The target is the bacterial plasmid maintenance system killer protein.

Target sequence: MIKDFKDKGLSELFETGKTSKIDQKMHQRIKVRLDRLEQAASPSDMRLPGFNFHPLSGFNPTRYTVHVNGPWCITFEFLNGDAYNVDFEQYH

Starting antibody Fv, numbered sequentially along each chain: VH: QVQLVQSGAEVKKPGASVKVSCKASGYTITDHDMNWVRQATGQGLEWMGWMGRGSDDTGYAQKFQGRVTMTRNTSISTAYMELSSLRSEDTAVYYCARLEEDEGPILDDYLDVWGQGTTVTVSS VL: QSVLTQPPSVSAAPGQKVTISCSGSSSKIARLYIYWYQQLPGTAPKLLIYSNSNRPSGIPDRFSGSKSGTSATLGITGLQTGDEADYYCGTFDYSLGAVVVFGGGTKLTVL

The two are predicted to dock like this:
Amino acid sequence: MIKDFKDKGLSELFETGKTSKIDQKMHQRIKVRLDRLEQAASPSDMRLPGFNFHPLSGFNPTRYTVHVNGPWCITFEFLNGDAYNVDFEQYH
Amino acid sequence: QVQLVQSGAEVKKPGASVKVSCKASGYTITDHDMNWVRQATGQGLEWMGWMGRGSDDTGYAQKFQGRVTMTRNTSISTAYMELSSLRSEDTAVYYCARLEEDEGPILDDYLDVWGQGTTVTVSS
Amino acid sequence: QSVLTQPPSVSAAPGQKVTISCSGSSSKIARLYIYWYQQLPGTAPKLLIYSNSNRPSGIPDRFSGSKSGTSATLGITGLQTGDEADYYCGTFDYSLGAVVVFGGGTKLTVL
Repeated sequence: MIKDFKDKGLSELFETGKTSKIDQKMHQRIKVRLDRLEQAASPSDMRLPGFNFHPLSGFNPTRYTVHVNGPWCITFEFLNGDAYNVDFEQYH
Repeated sequence: QVQLVQSGAEVKKPGASVKVSCKASGYTITDHDMNWVRQATGQGLEWMGWMGRGSDDTGYAQKFQGRVTMTRNTSISTAYMELSSLRSEDTAVYYCARLEEDEGPILDDYLDVWGQGTTVTVSS
Repeated sequence: QSVLTQPPSVSAAPGQKVTISCSGSSSKIARLYIYWYQQLPGTAPKLLIYSNSNRPSGIPDRFSGSKSGTSATLGITGLQTGDEADYYCGTFDYSLGAVVVFGGGTKLTVL
């Protein structure tokens, strides 16, 4: 389960289905990824076509990323079946 | 132009393995996920699995788990699908298909370029 | 089950209009982007429609897609004999183990 968000746009989108903080063209792709993350039992459940799931180097605890669009990614930590500090960031 | 060119037709006996190749040109193979789809004669399309861009991540449909292996050789821009323990019901045309991400007003993923298909016939 | 259901066949005369439906559970269809592929005899599938209603470059505007509630629809106007093919809807469904899902296909006959 997702336990908390660092990004307010993500939390609004997940909880209400709407946000003005994120470009509307990305909303459907983000909802799909957050819905999957809500259901995930382990980080590897996010290894799906188009997600480009992988761990990020240099973080303790480990942070993971899934692709949304261009440089935009959803990042998160995962522990004991739960996702933490879910954020919306630019990576290359 | 972006193209996927597959290896030629194969005839196999039950219990054998087949390895189908898919050579990409016109793009960098590690920039896109690769999917594999098959179609038995007179039947519909059936997704088999995928291989991730930039990494060797794979995922297989449950029906093929344990019998299918997807690999690639990036130095020759070629993806592979190997199916083992062949049965008569594995007789089909096998396609590779590239995942593309739309950059337009609606962000979406779709299979935009398909190989020409490889016929695999399994007969005793 | 995430099966996308299509009629097995449809037919119409040259110059007429035909529609092909693609249906599934209402919760899945409402949340998923639907794609349409044309497969001419002996060839690989070709993308006609993505994201429910968008045409790739080179696809004529007599091909159209829409989605409403529990179903998606491919519309073909000005039918030509060259449109005789199998048509498949498809989607990416990340909620289950199988990720890419296709409908059973619809054979279009132009009479």

All structures here are computed, and every statement about binding is a prediction drawn from a modelled interface rather than a measurement.

The first mutant, heavy D109S, replaces a CDR-H3 aspartate that forms a salt bridge with target R29. It ranks far lower than the starting design, which remains the reference. The complex can no longer be modelled with confidence. Serine is short and uncharged, so it probably leaves the arginine without an important partner.

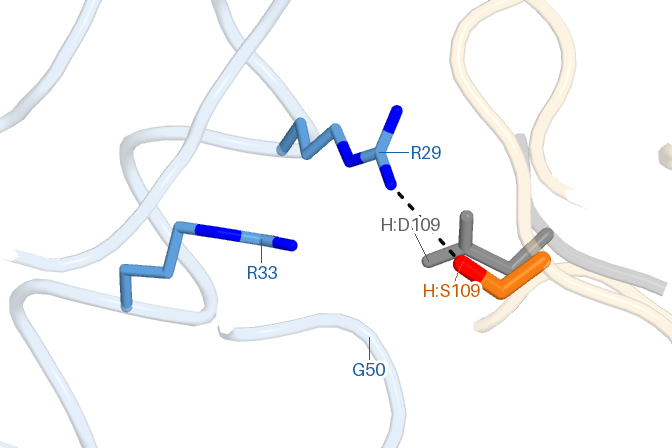
Heavy D109S is shown near target R29, R33 and G50, with the old side chain gray, the new one orange and target residues blue. Throughout, dashed lines are the polar contacts of just the one model drawn; only those that persist from model to model count as bonds in the text.

Light V99T alters a CDR-L3 valine that rests against target P49. The predicted effect is negative, and the mutant's position on the target is uncertain. Threonine has nearly the shape of valine but exchanges a methyl group for a hydroxyl, which likely suits the nonpolar proline ring less well.

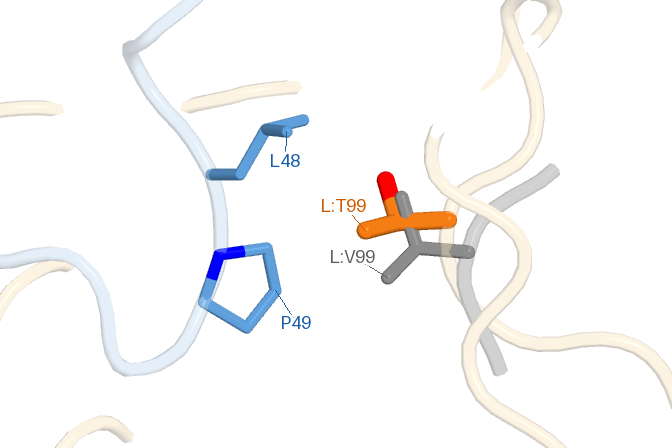
Light V99T is shown beside target L48 and P49.

In CDR-H2, heavy W50I replaces a tryptophan lying against target R47, L48 and P49. The result is a large predicted loss. No reliable arrangement emerges, plausibly because a compact, branched isoleucine cannot cover the stretch of target spanned by the broad indole ring.

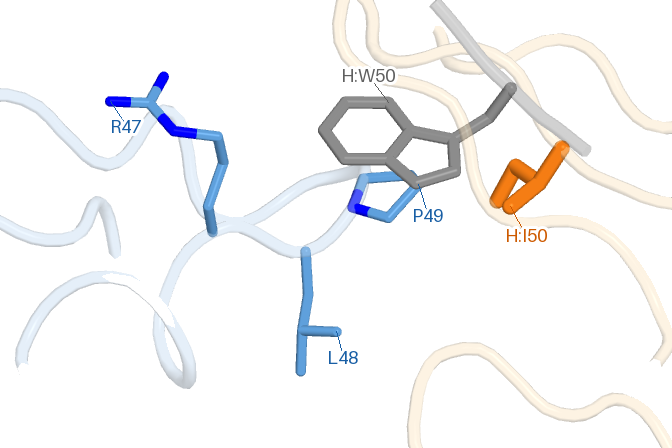
Heavy W50I is shown with target R47, L48 and P49.

Heavy D57T/P105L changes two loops. Heavy D57 lies against target R47 and forms a salt bridge with it, while heavy P105 only grazes target K25. The mutant ranks about level with the reference and is not kept. Threonine stays against R47 without the salt bridge, leucine still only grazes K25, and heavy E101 loses its hydrogen bond to target N69. The charge at heavy 57 seems dispensable, although the replacements could be offsetting each other.

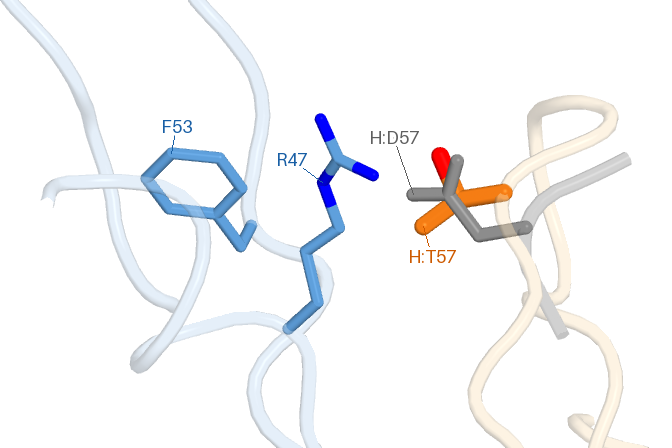
Heavy D57T is shown near target R47 and F53.

Heavy D57Q changes the same partner of target R47, this time alone. The predicted effect is neutral, and the reference stands. Glutamine keeps contact with R47 and trades the salt bridge for a hydrogen bond to the backbone of target F53, which may roughly repay the lost charge pairing.

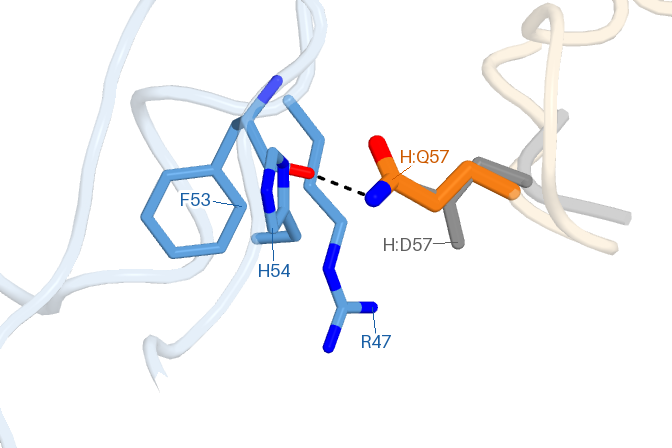
Heavy D57Q is shown with target R47, F53 and H54.

Heavy D33K/light Y94T involves both chains. Heavy D33 hydrogen-bonds to the backbone of target G50. Light Y94 nestles among target V32, L48, P49 and F51, hydrogen-bonds to the P49 backbone, and bonds through its own backbone to target R36. The predicted effect is strongly negative, with no dependable model of the complex. The charge reversal, the loss of the aromatic ring, or both could be responsible.

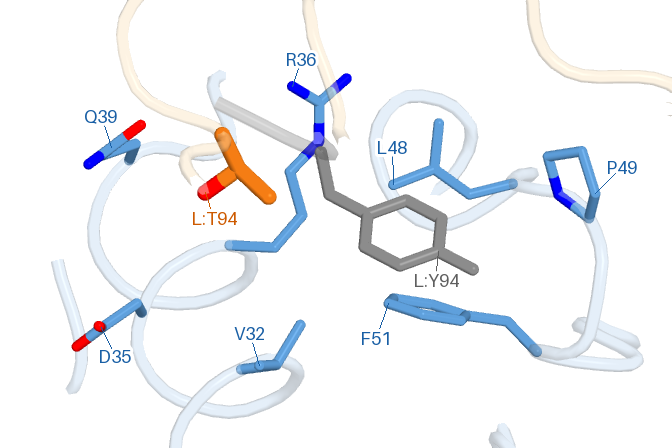
Light Y94T is shown among target V32, R36, L48, P49 and F51.

Heavy D57E/E101Y lengthens the acid paired with target R47 and replaces a CDR-H3 glutamate. That glutamate lies against target R29 and H67, forms a salt bridge with R29, and hydrogen-bonds to H67 and target N69. This mutant ranks lower, and its contacts cannot be read reliably. Since heavy 57 has tolerated other side chains, suspicion falls on placing a bulky, neutral tyrosine beside R29, but that replacement is not tested alone.

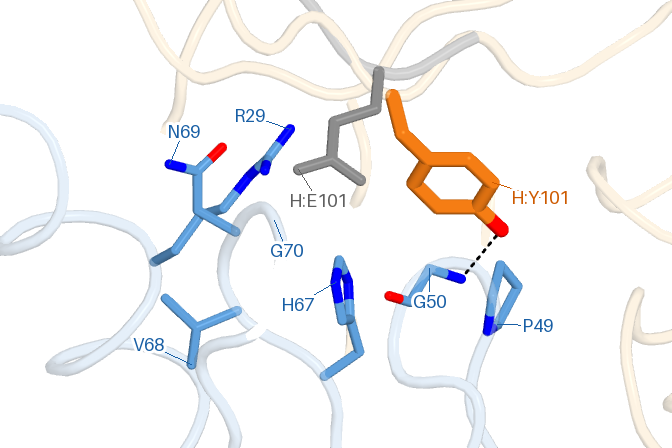
Heavy E101Y is shown with target residues including R29, H67 and N69.

Light Y94M changes only the tyrosine seated among target V32, L48, P49 and F51. A large predicted loss follows, and the binder finds no well-defined placement. Methionine is hydrophobic but lacks both the flat ring and the hydroxyl, suggesting that this patch needs shape and hydrogen bonding as well as nonpolar bulk.

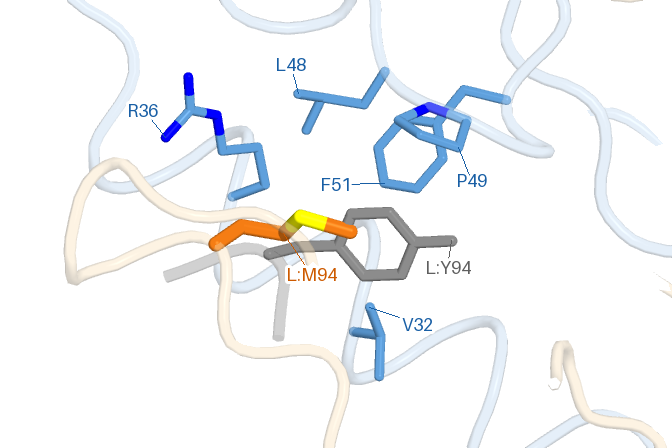
Light Y94M is shown among target V32, R36, L48, P49 and F51.

Heavy W50M puts methionine in place of the tryptophan covering target R47, L48 and P49. It ranks lower than the reference, without a trustworthy bound structure. The loss is less severe than with isoleucine, perhaps because a flexible chain adapts better, but neither seems to reproduce the indole's broad face.

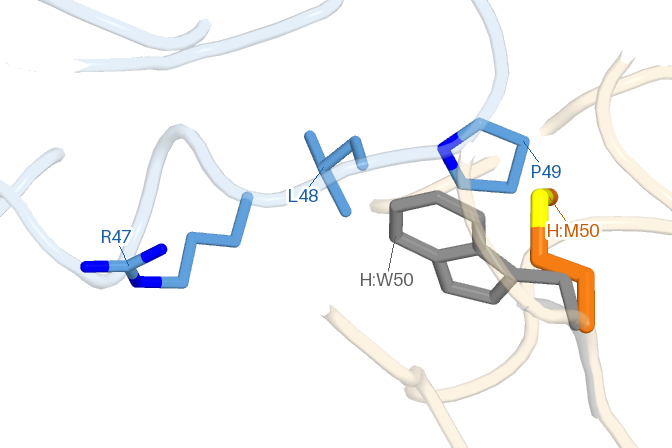
Heavy W50M is laid onto the reference's pose beside target R47, L48 and P49.

Light V99E introduces an acid where valine meets target P49. The outcome is a predicted loss, and the new contacts are uncertain. As with threonine, the likely difficulty is polarity, since a carboxylate is costly to strip of water against a proline ring.

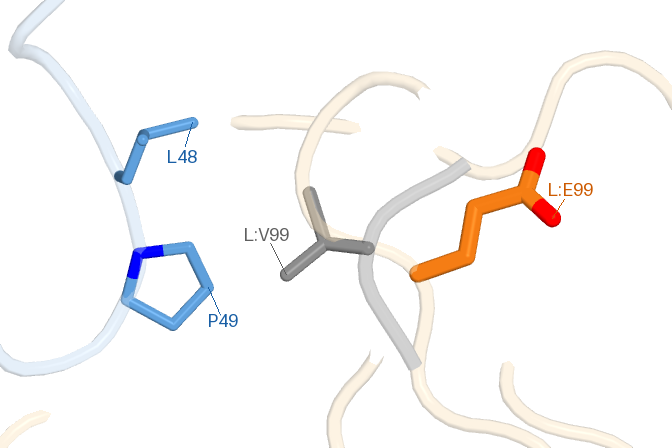
Light V99E is shown next to target L48 and P49.

Heavy D57N/E103D replaces the aspartate paired with target R47 and shortens a glutamate that only brushes target N69. The predicted effect is positive, and this mutant becomes the reference. Heavy N57 lies against R47 and hydrogen-bonds both to it and to the target F53 backbone, while heavy D103 gains a hydrogen bond to N69. These short polar side chains appear well placed for their partners, though the gain cannot be assigned to either one.

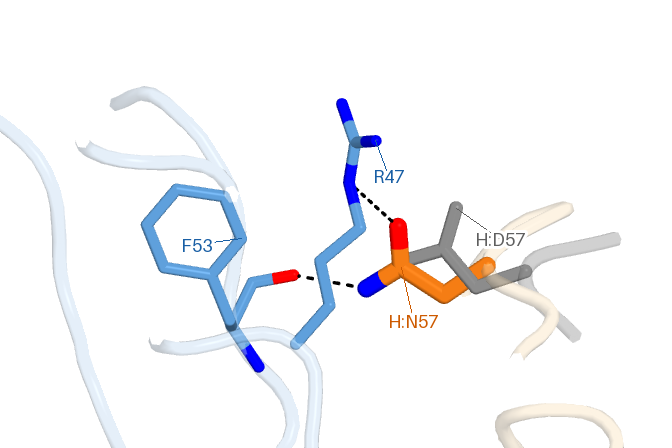
Heavy D57N is shown with target R47 and F53.

Light F92Y adds a hydroxyl to a CDR-L3 ring that, in the new reference, makes only marginal contact with target P49. The mutant ranks far lower and cannot be placed on the target with confidence. So faint a contact does not explain the drop. Possibly the hydroxyl disturbs packing within the antibody itself.

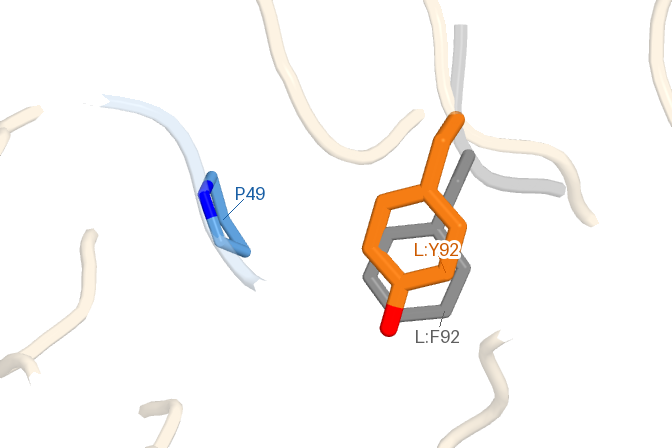
Light F92Y is shown near target P49.

Heavy D103Y/light S95R replaces the aspartate bonded to target N69 and a serine that just reaches target R36. Together they give a predicted loss. The tyrosine leans on N69 without the hydrogen bond, and the arginine makes no lasting contact. The missing bond may matter, as may a new positive charge near R36, and this mutant does not separate them.

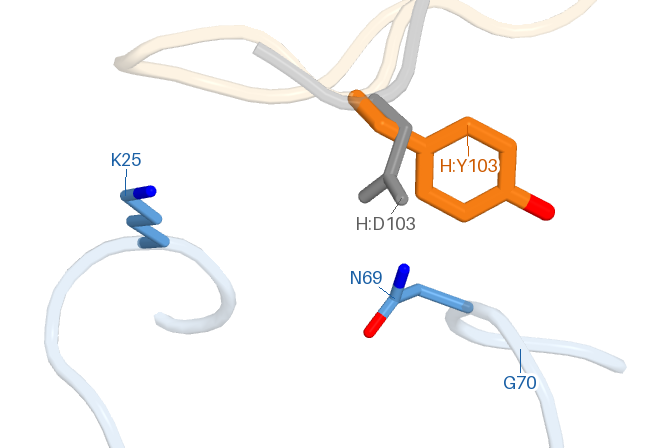
Heavy D103Y is shown with target K25, N69 and G70.

Heavy R53H/N57S alters CDR-H2, where the arginine touches target N52 and the asparagine hydrogen-bonds to target R47 and the F53 backbone. The predicted effect is strongly negative, and the bound arrangement is unresolved. Both new side chains are shorter and may fail to reach their partners, but their individual shares are unknown.

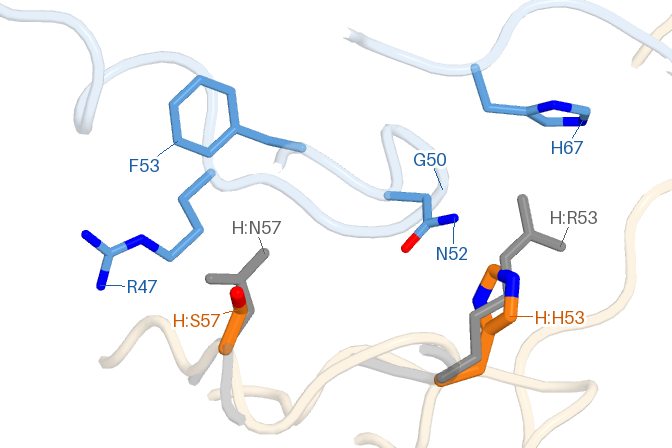
Heavy R53H/N57S is shown with target residues including R47, N52 and F53.

Heavy L107V trims a CDR-H3 leucine that contacts target K25, M26, R29 and N69. It brings a large predicted gain and is carried forward in the reference. Valine gives up M26, retains the other contacts, and forms a backbone-to-backbone hydrogen bond with K25. The smaller side chain probably lets the loop settle close enough to the target helix for the main chains to meet.

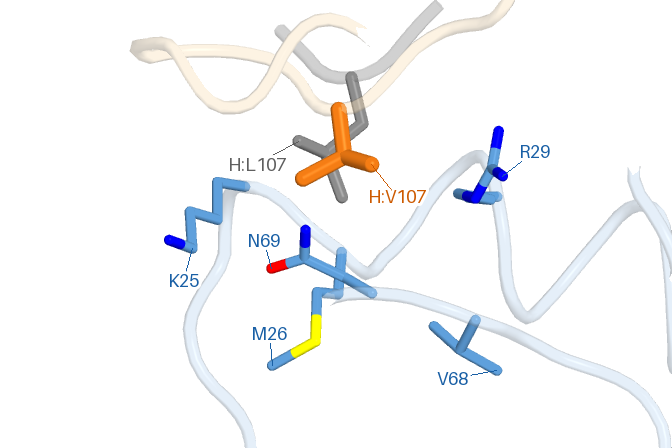
Heavy L107V is shown among target K25, M26, R29, V68 and N69.

Heavy T58I changes a CDR-H2 threonine with no persistent target contact. The mutant ranks higher and becomes the reference. Isoleucine makes no stable contact either, but the backbone of nearby heavy D56 gains a hydrogen bond to target R47. Meanwhile, heavy R53 no longer rests on target N52, and heavy E101 loses its packing against target H67. The benefit is presumably indirect, perhaps arising from a shift in the loop's conformation.

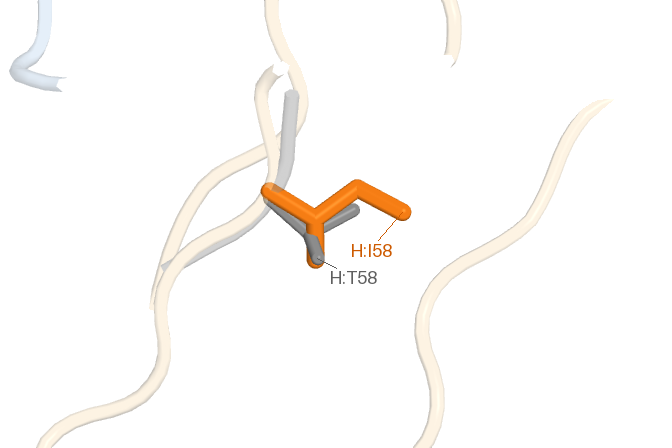
Heavy T58I is shown with no target residue close enough to be drawn.

The best design overall is heavy D57N/T58I/E103D/L107V with an unchanged light chain. It ranks far higher than the start, and its interface is modelled with confidence.

Final sequence: VH: QVQLVQSGAEVKKPGASVKVSCKASGYTITDHDMNWVRQATGQGLEWMGWMGRGSDNIGYAQKFQGRVTMTRNTSISTAYMELSSLRSEDTAVYYCARLEEDDGPIVDDYLDVWGQGTTVTVSS VL: QSVLTQPPSVSAAPGQKVTISCSGSSSKIARLYIYWYQQLPGTAPKLLIYSNSNRPSGIPDRFSGSKSGTSATLGITGLQTGDEADYYCGTFDYSLGAVVVFGGGTKLTVL

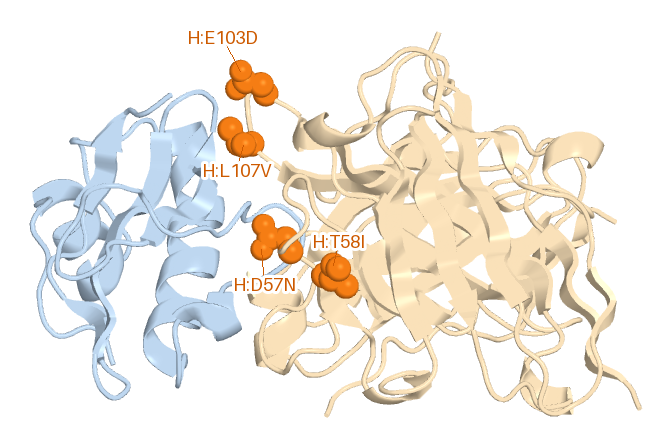
The whole final complex is shown with the target pale blue, the binder pale orange and the side chains that differ from the start as orange spheres.

For this target, the predictions favor aromatic and nonpolar cover around P49 and its neighbors, supplied by tryptophan at heavy 50, tyrosine at light 94 and valine at light 99. They also favor acids at heavy 101 and 109 facing target R29, with the more direct evidence for 109. Short polar residues do well together at heavy 57 and 103, where asparagine bonds to target R47 and F53, and aspartate bonds to target N69 and, in the final model, forms a salt bridge with target K25. A compact valine is preferred at heavy 107, and isoleucine at heavy 58 appears to help from outside the contact surface.

The predictions disfavor trading the rings of heavy W50 or light Y94 for smaller side chains, putting polar groups at light 99, adding a hydroxyl to light F92, and removing the charge of heavy D109. Heavy D33 and R53 are changed only in pairs that rank far lower, so keeping them is the cautious choice.